The target is the head decoration protein from Pseudomonadota, possibly just one domain of it.

Target sequence: MYAQIKTEGTYTPDALFAGETDDVVAKKIVVLGGGGVLARGAVLGKITASGKLVLSVSAANDGSEVPYAILADDDVDASGADVEAMAYFNGPFNAAALTFGDGHTAASTFDALRDKGIFLV

Starting nanobody (VHH), with both chains numbered sequentially: QVQLVETGGGLVQPGGSLRLSCTASGFTVSTSIMTWYRQAPGKQRELVAVIYTEGDSTNYTDSVRGRFTISRDNTKNMVYLQMNSLKPEDTAVYYCNVYARKSWGQGTQVTVSS

Predicted complex (target, then binder):
Amino acid sequence: MYAQIKTEGTYTPDALFAGETDDVVAKKIVVLGGGGVLARGAVLGKITASGKLVLSVSAANDGSEVPYAILADDDVDASGADVEAMAYFNGPFNAAALTFGDGHTAASTFDALRDKGIFLV
Amino acid sequence: QVQLVETGGGLVQPGGSLRLSCTASGFTVSTSIMTWYRQAPGKQRELVAVIYTEGDSTNYTDSVRGRFTISRDNTKNMVYLQMNSLKPEDTAVYYCNVYARKSWGQGTQVTVSS
Repeated sequence: MYAQIKTEGTYTPDALFAGETDDVVAKKIVVLGGGGVLARGAVLGKITASGKLVLSVSAANDGSEVPYAILADDDVDASGADVEAMAYFNGPFNAAALTFGDGHTAASTFDALRDKGIFLV
Repeated sequence: QVQLVETGGGLVQPGGSLRLSCTASGFTVSTSIMTWYRQAPGKQRELVAVIYTEGDSTNYTDSVRGRFTISRDNTKNMVYLQMNSLKPEDTAVYYCNVYARKSWGQGTQVTVSS
């Protein structure tokens, strides 16, 4: 029996992952509307009060300043209404393929993401 | 094309007040997460205030909480920053933007000095 890795929309690995994806957990989340278009690999934070996600910005103090998950879907247009999307909650990621909000870098977010099982390579 | 023009900056003494205005075009303020940032000379740009699309809830960086108020006027497509009890450390160029957008206007200079 052979294993076949499936991702929505493609059978080829993209540049986002830096290792094996067999144990990666992806889950539906709500991106809060009004923040614009987000790309696959955006580093998201969660607003504690609503549970909705936005691009993580280090100077926020509503909970979303803490990196939480990696956006799986591409071209998520949250410029108006809230948008359901998929996000990764763990796994090995190519740091150069991620999009960080203001005040965040691969280096500055490494420990917080590692604590969630998200490893930047 | 999205454009944001900041006005209302100036020179003010410590303890004074200013109201900054942001005129938006190319998009609708009422359905956007709107922010104010500031940048002091030699420092990184920092988030000051945000107004969310959920019930106009707001958040502020700790150094301005209780002194600054972000608001919007959807009929004029404008965003405001009311700044009270100003301190010398509030001296910076202030920028209005949509949340996480990477393109910046010219900003408006606020100088707090005796």

All structures and binding outcomes here are computational predictions, and none comes from an assay.

The first mutant is K102→N in the binder's CDR3, and predicted binding is about the same as for the starting design, which remains the baseline. The lysine forms a salt bridge with target D102, whereas the shorter, neutral asparagine only grazes it. Binder E54 also ends up near the like-charged target D82. The salt bridge seems dispensable, perhaps because water competes well for exposed charges.

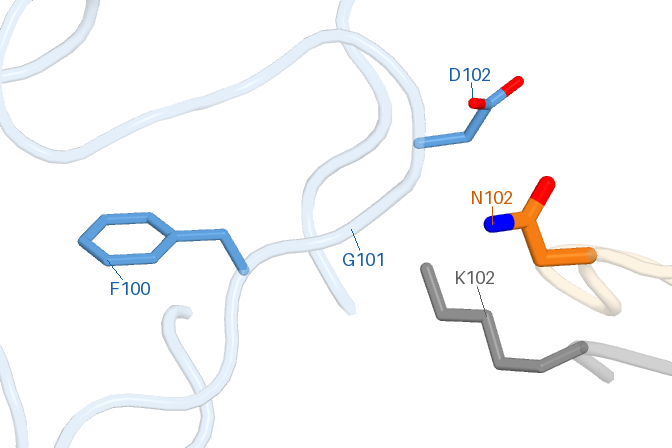
K102→N near target F100, G101 and D102, with the old side chain in gray, the new one in orange and target residues in blue. The close-ups each come from a single predicted structure, whose polar contacts are dashed; the text follows the consensus of the predictions, so the two can differ.

With S32→Y in CDR1, predicted binding is essentially unchanged. Serine only brushes target G34, while the tyrosine ring lies against both G34 and S79. Meanwhile, Y37 in the binder's framework stops packing on target D102. There is room for the ring, but the extra contact brings no net benefit.

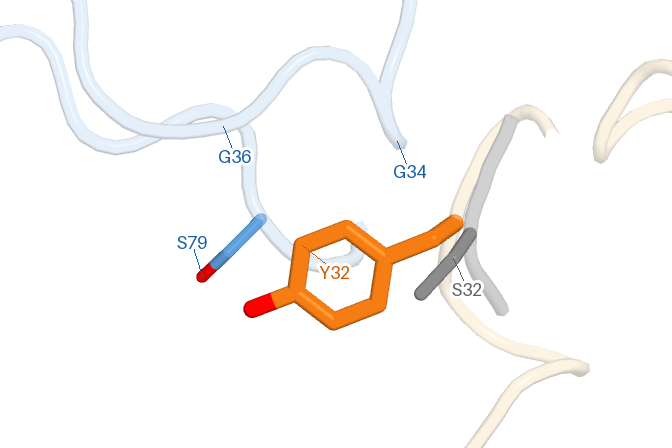
S32→Y beside target G34, G36 and S79.

Y99→R, in CDR3, makes predicted binding weaker. The tyrosine rests on a hydrophobic patch formed by target V54, L55 and V57 and hydrogen bonds to the L55 backbone. The mutant cannot be placed on the target with confidence. Arginine can donate hydrogen bonds, but a flexible, charged chain is probably a poor cover for this patch.

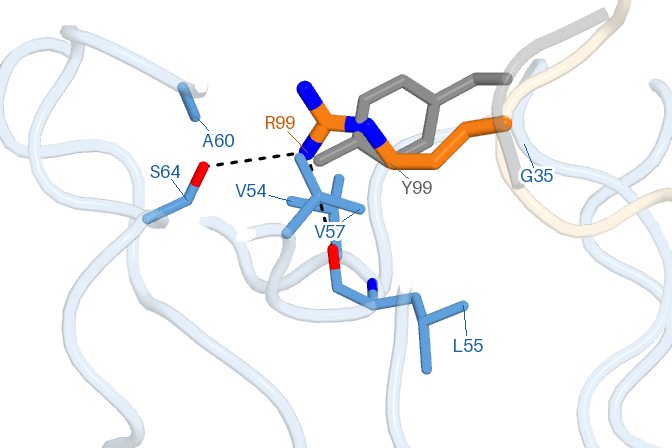
Y99→R with target V54, L55, V57 and nearby residues.

For Y99→I at the same CDR3 site, predicted binding is much weaker. No reliable binding mode emerges. Isoleucine is hydrophobic like target V54, L55 and V57, but it is short, branched and has no side-chain donor for the L55 backbone, so hydrophobicity alone appears insufficient.

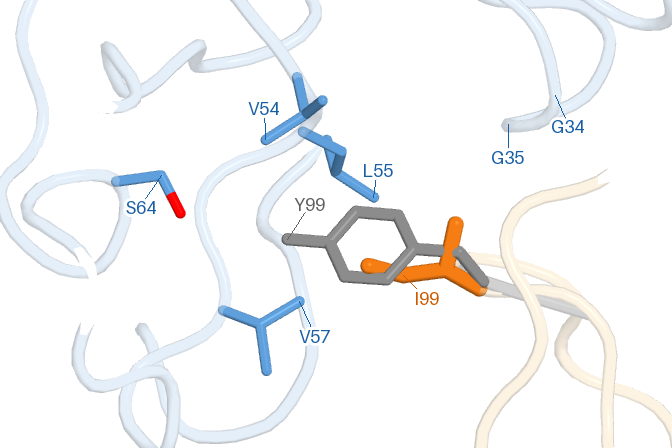
Y99→I facing target V54, L55 and V57.

Combining T53→A in CDR2 with A100→P in CDR3 leaves predicted binding far weaker. In the baseline, binder T53 hydrogen bonds to the backbone of target G33, and binder A100 lightly touches target G35 and L55. Alanine removes the threonine hydroxyl, while proline restricts the backbone right beside binder Y99. Either could explain why the modelled complex becomes uncertain.

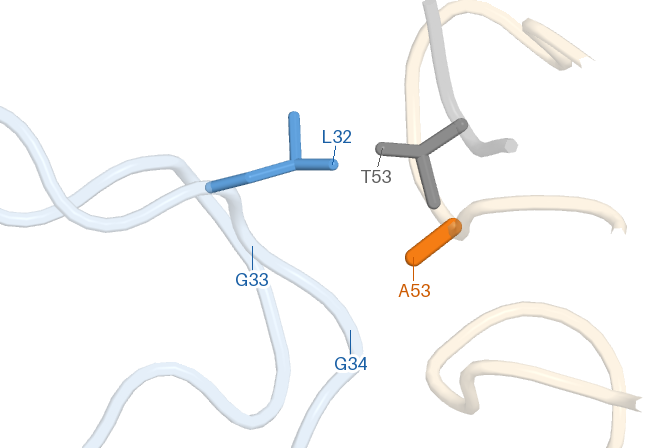
T53→A next to target L32, G33 and G34.

Predicted binding holds roughly level with R101→N in CDR3. Neither arginine nor asparagine keeps a steady contact with the target, so this position seems to contribute little directly. Binder I33 loses its packing on target G33, at no evident cost.

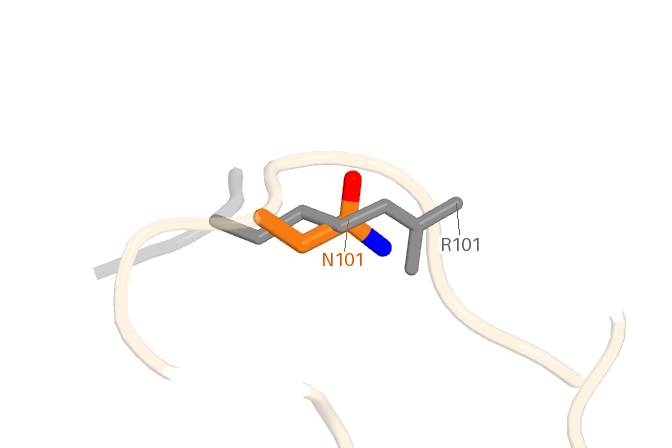
R101→N, with no target residue close enough to be drawn.

Back at CDR3 position 99, Y99→M gives much weaker predicted binding. The mutant has no well-defined position on the target. Methionine is long and nonpolar enough to suit target V54 and V57 in principle, but it offers neither tyrosine's rigid, flat face nor its hydrogen bond to the target L55 backbone.

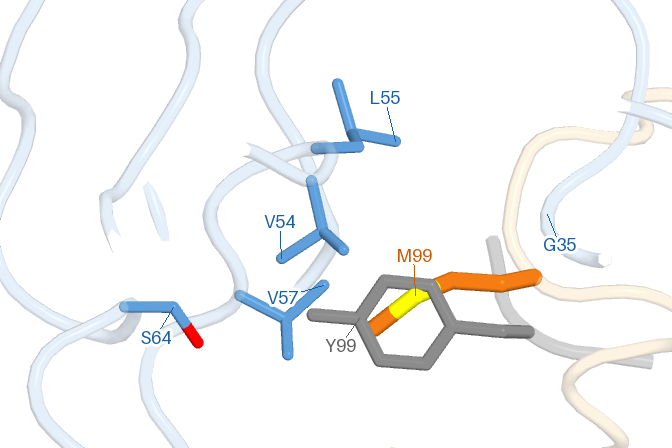
Y99→M alongside target V54, L55 and V57.

The CDR2 pair E54→D/N59→Q makes little difference to predicted binding. Aspartate keeps glutamate's salt bridge to target K52 but loses the packing against it. At binder position 59, asparagine packs on target N61, whereas the longer glutamine packs on target D62. In the framework, binder Y37 loses its hydrogen bond and packing with target D102, and binder D62 loses its hydrogen bond to target N61. The substitutions could each be neutral or could offset one another.

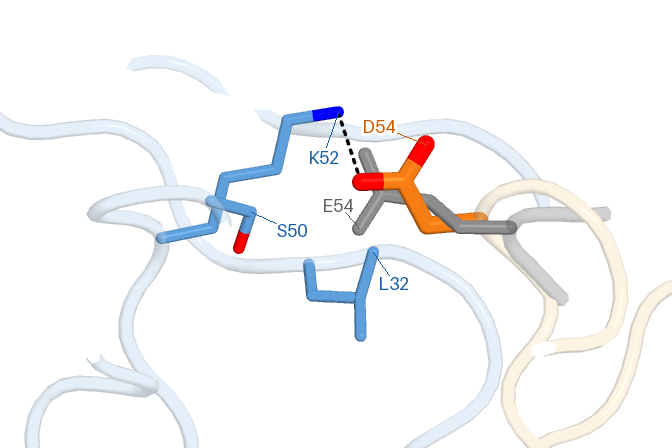
E54→D with target L32, S50 and K52.

With Y99→F in CDR3, predicted binding is far weaker. The pose is no longer dependable, even though the ring that covers target V54, L55 and V57 is retained. Only the hydroxyl is missing, which strongly suggests that the hydrogen bond to the target L55 backbone is needed along with the packing.

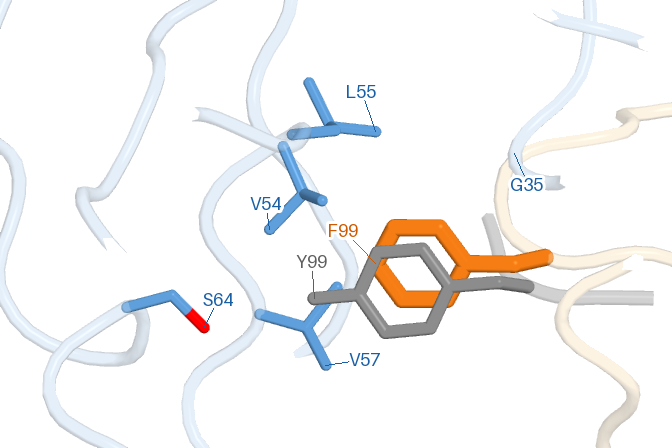
Y99→F near target V54, L55 and V57.

I33→T/T53→V changes CDR1 and CDR2 together, and predicted binding is much weaker. Binder I33 lies along the target loop from L32 to G35 and makes a backbone-to-backbone hydrogen bond with G34, while binder T53 bonds to the target G33 backbone. The substitutions make the first side chain smaller and more polar and strip the hydroxyl from the second. No convincing complex forms, and this mutant cannot tell us which matters more.

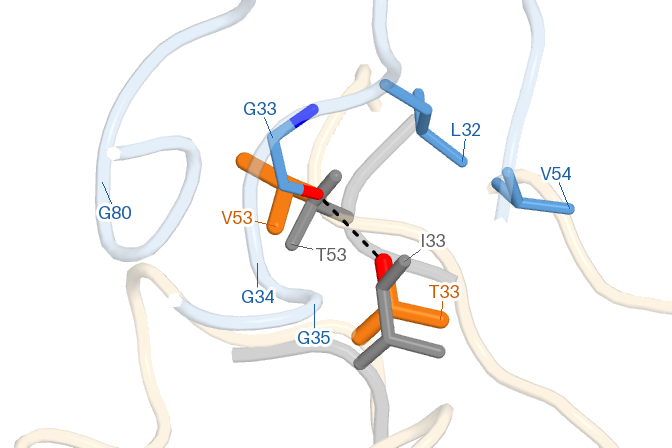
I33→T/T53→V around the target loop from L32 to G35.

N59→K in CDR2 also yields much weaker predicted binding. Asparagine packs on target N61, and with lysine the binder's placement becomes unreliable. You might expect a positive charge to suit nearby target D62, so the contacts don't readily explain this. Since glutamine is tolerated alongside E54→D, the site may prefer a neutral amide.

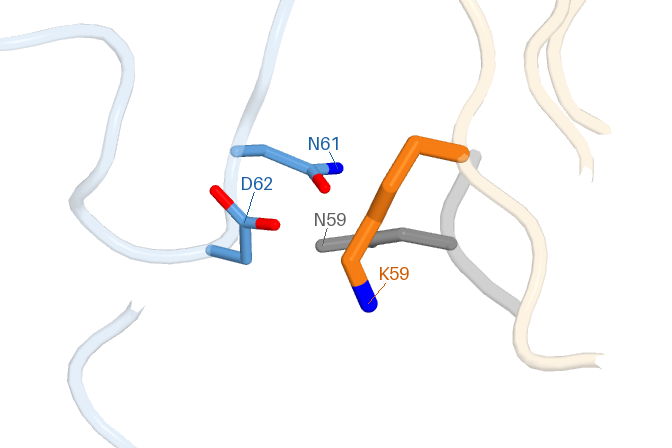
N59→K beside target N61 and D62.

Pairing S32→Y in CDR1 with Y99→T in CDR3 results in far weaker predicted binding. The model finds no trustworthy arrangement. S32→Y is harmless alone, which points to Y99→T as the likely cause. Threonine has a hydroxyl, but is probably too short to cover target V54 and V57 or to reach the L55 backbone as tyrosine does.

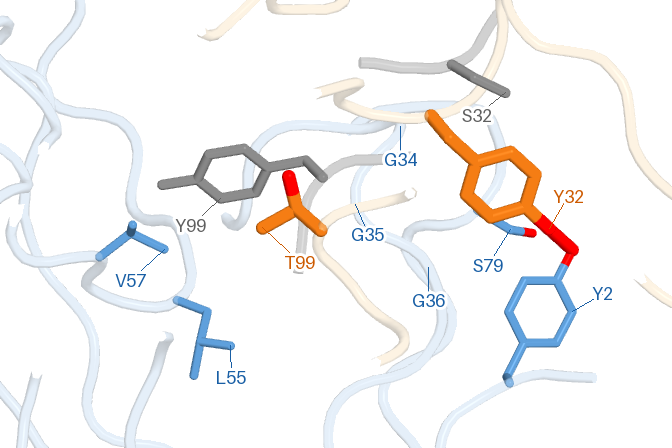
S32→Y/Y99→T with target G34, L55, V57, S79 and their neighbours.

On its own, S32→V in CDR1 makes predicted binding much weaker. The mutant fails to settle into a clear pose. Serine hardly meets target G34 and the larger tyrosine fits, so neither lost contact nor size explains it. Valine's branching close to the backbone might distort the loop next to binder I33, though that is a guess.

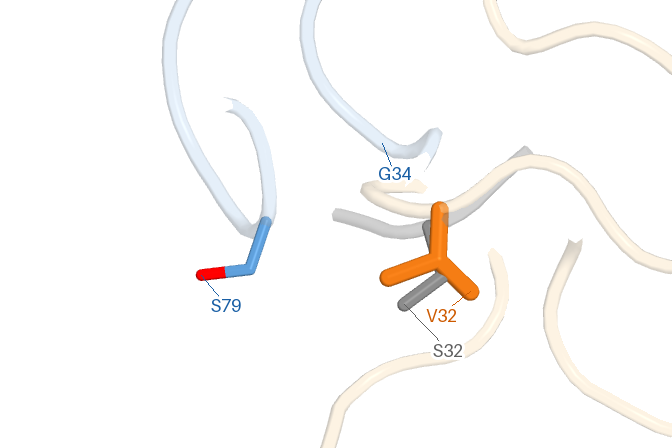
S32→V close to target G34 and S79.

Predicted binding is far weaker for Y52→R/Y99→K, in CDR2 and CDR3. Binder Y52 packs on target L32 and I47 and hydrogen bonds to target D62, while binder Y99 covers the patch around target V54. Both rings give way to flexible, positive chains, and the docking becomes uncertain. These hydrophobic surfaces probably suit such chains poorly, but the two effects cannot be separated.

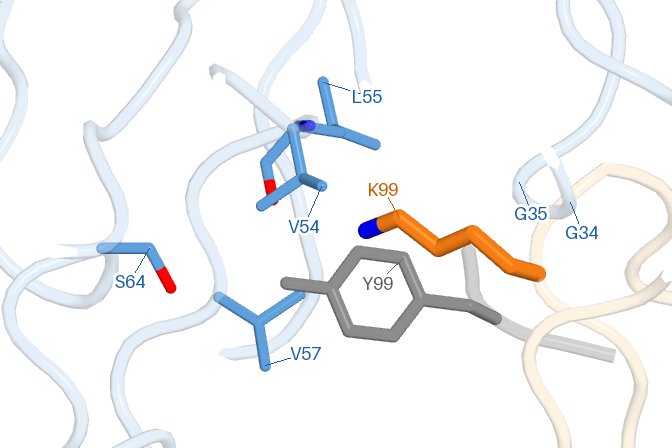
Y99→K near target V54, L55 and V57, with the mutant laid onto the baseline's pose.

With Y99→W/K102→N, both in CDR3, predicted binding is stronger, and this mutant becomes the baseline. Tryptophan keeps the hydrogen bond to the target L55 backbone and the packing on V54 and V57, and trades packing on L55 for contact with A60. Binder N102 gives up the salt bridge and only skims target D102. Elsewhere, binder Y37 loses its hydrogen bond and packing with target D102, binder Y52 loses its packing on target L32, and binder E54 sits near the like-charged target D82.

K102→N is neutral alone, so tryptophan is the likelier source of the gain, although it is never tested by itself. Like tyrosine, it combines an aromatic face with a hydrogen bond donor, here the indole NH, and its larger ring can reach further across the surface.

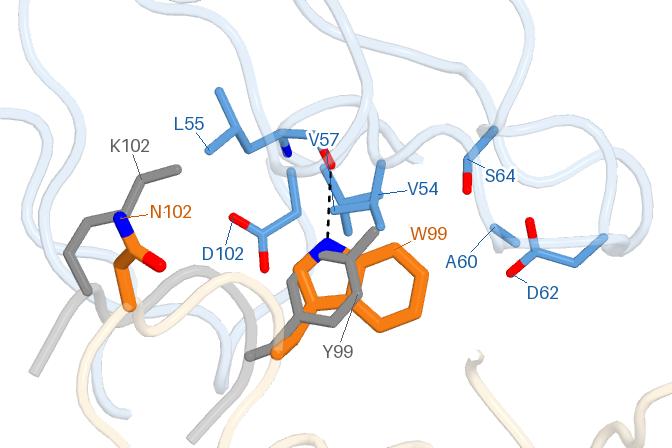
Y99→W/K102→N with target V54, L55, V57, A60 and D102.

Against the new baseline, I33→T in CDR1 gives much weaker predicted binding. Isoleucine packs on target L32, G33 and G34 and pairs its backbone with G34, while the threonine mutant has no credible pose. Threonine could make the same backbone bond, so the side chain seems to be what counts. Glycines leave the target's backbone exposed, and a bulkier nonpolar group probably fits against it more snugly.

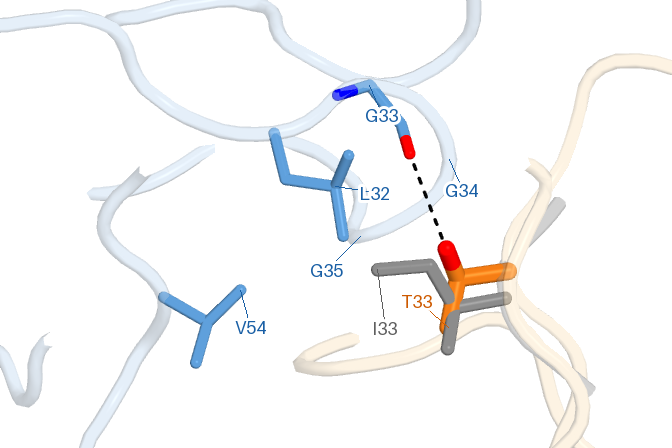
I33→T against target L32, G33, G34 and G35.

E54→D in CDR2, now by itself, makes predicted binding stronger and is carried into the baseline. Glutamate packs on target L32 and K52 and forms a salt bridge with K52, but also lies near the negative target D82. Aspartate keeps the salt bridge and the L32 contact, drops the K52 packing and is no longer close to D82. Binder Y52 regains its packing on target L32, and binder T53 now packs on target G33.

The shorter acid plausibly preserves the attraction while easing the repulsion. The starting design shows no such approach to D82, which may be why E54→D brings no gain there, although the accompanying N59→Q clouds that comparison.

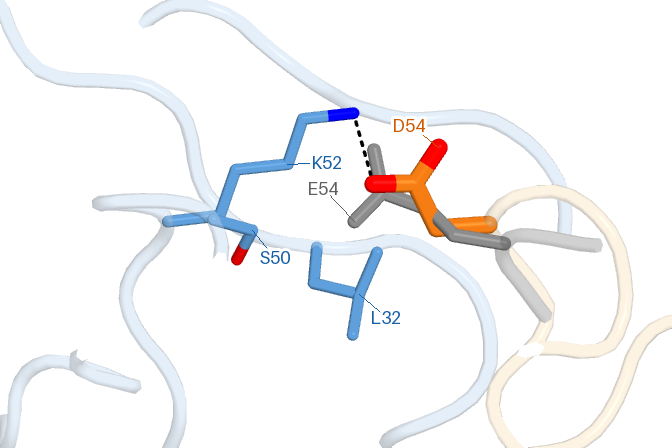
E54→D near target L32, S50 and K52.

For Y52→F in CDR2, predicted binding is far weaker. Tyrosine packs on target L32 and I47 and hydrogen bonds to target D62. Phenylalanine keeps the ring but cannot make that bond, and the binder loses its well-defined placement. As at binder position 99, the polar tip appears essential.

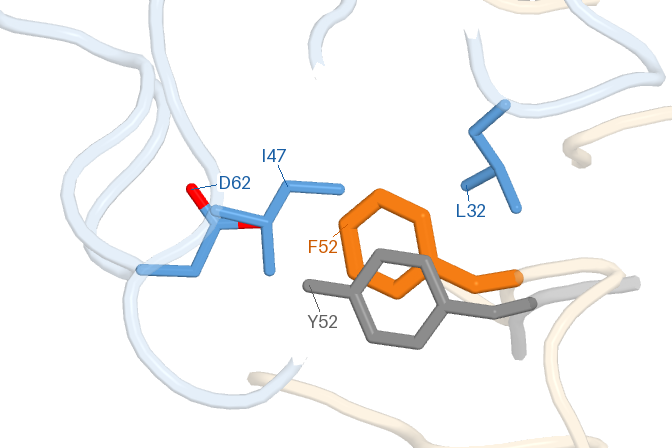
Y52→F with target L32, I47 and D62.

T31→S/T53→L, in CDR1 and CDR2, leaves predicted binding much weaker. Binder T31 makes only glancing contact with target G34, S79 and G80, whereas serine gains a backbone-to-backbone hydrogen bond with G80. Leucine spreads over target G33, G34 and G80, but loses the hydrogen bond from binder T53 to the G33 backbone. That loss may outweigh the added contacts, which would fit the other mutants lacking this hydroxyl, but T53 is never changed alone.

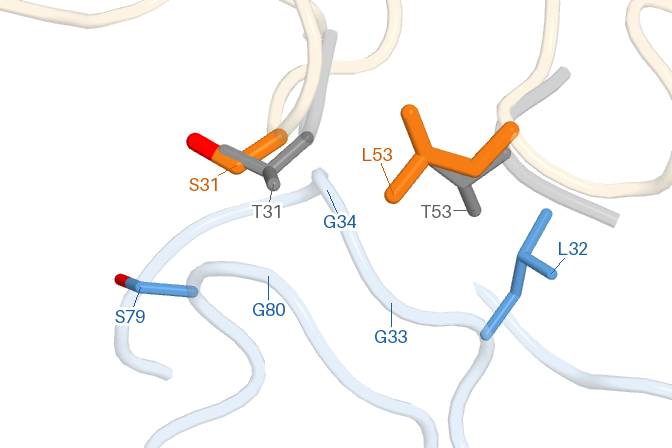
T31→S/T53→L beside target G33, G34, S79 and G80.

The best design overall is the starting nanobody with E54→D/Y99→W/K102→N. Its predicted binding is much stronger than at the start, and its modelled interface is of moderate confidence.

Final sequence: QVQLVETGGGLVQPGGSLRLSCTASGFTVSTSIMTWYRQAPGKQRELVAVIYTDGDSTNYTDSVRGRFTISRDNTKNMVYLQMNSLKPEDTAVYYCNVWARNSWGQGTQVTVSS

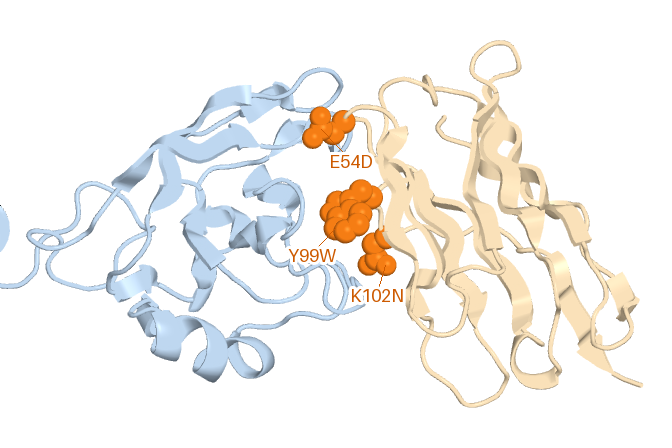
The whole final complex, with the target in pale blue, the binder in pale orange and the side chains that differ from the start as orange spheres.

For this target, the predictions favor aromatic side chains that both pack and donate a hydrogen bond. Binder position 99 does best with tryptophan, followed by tyrosine, covering the patch around target V54 and bonding to the L55 backbone. Binder position 52 favors tyrosine, lying on target L32 and I47 and bonding to target D62. Avoid phenylalanine at either site, and aliphatic, small or positive residues at 99.

Along the target's glycine-rich loop, the predictions favor isoleucine at binder position 33 and, less certainly, threonine at 53 for its bond to target G33. Binder position 54 favors a short acid that reaches target K52 while staying clear of target D82. Position 59 suits a neutral amide, with the final design's asparagine hydrogen bonding to target N61. Binder L47 on target A59 and A60, and binder A100 on target L55, round out the interface, though neither is tested alone.

Binder positions 101 and 102 accept asparagine, and the salt bridge to target D102 looks optional. Elsewhere in the binder, the predictions argue against valine at 32, threonine at 33, lysine at 59, and giving up a hydrogen-bonding group for extra nonpolar contact.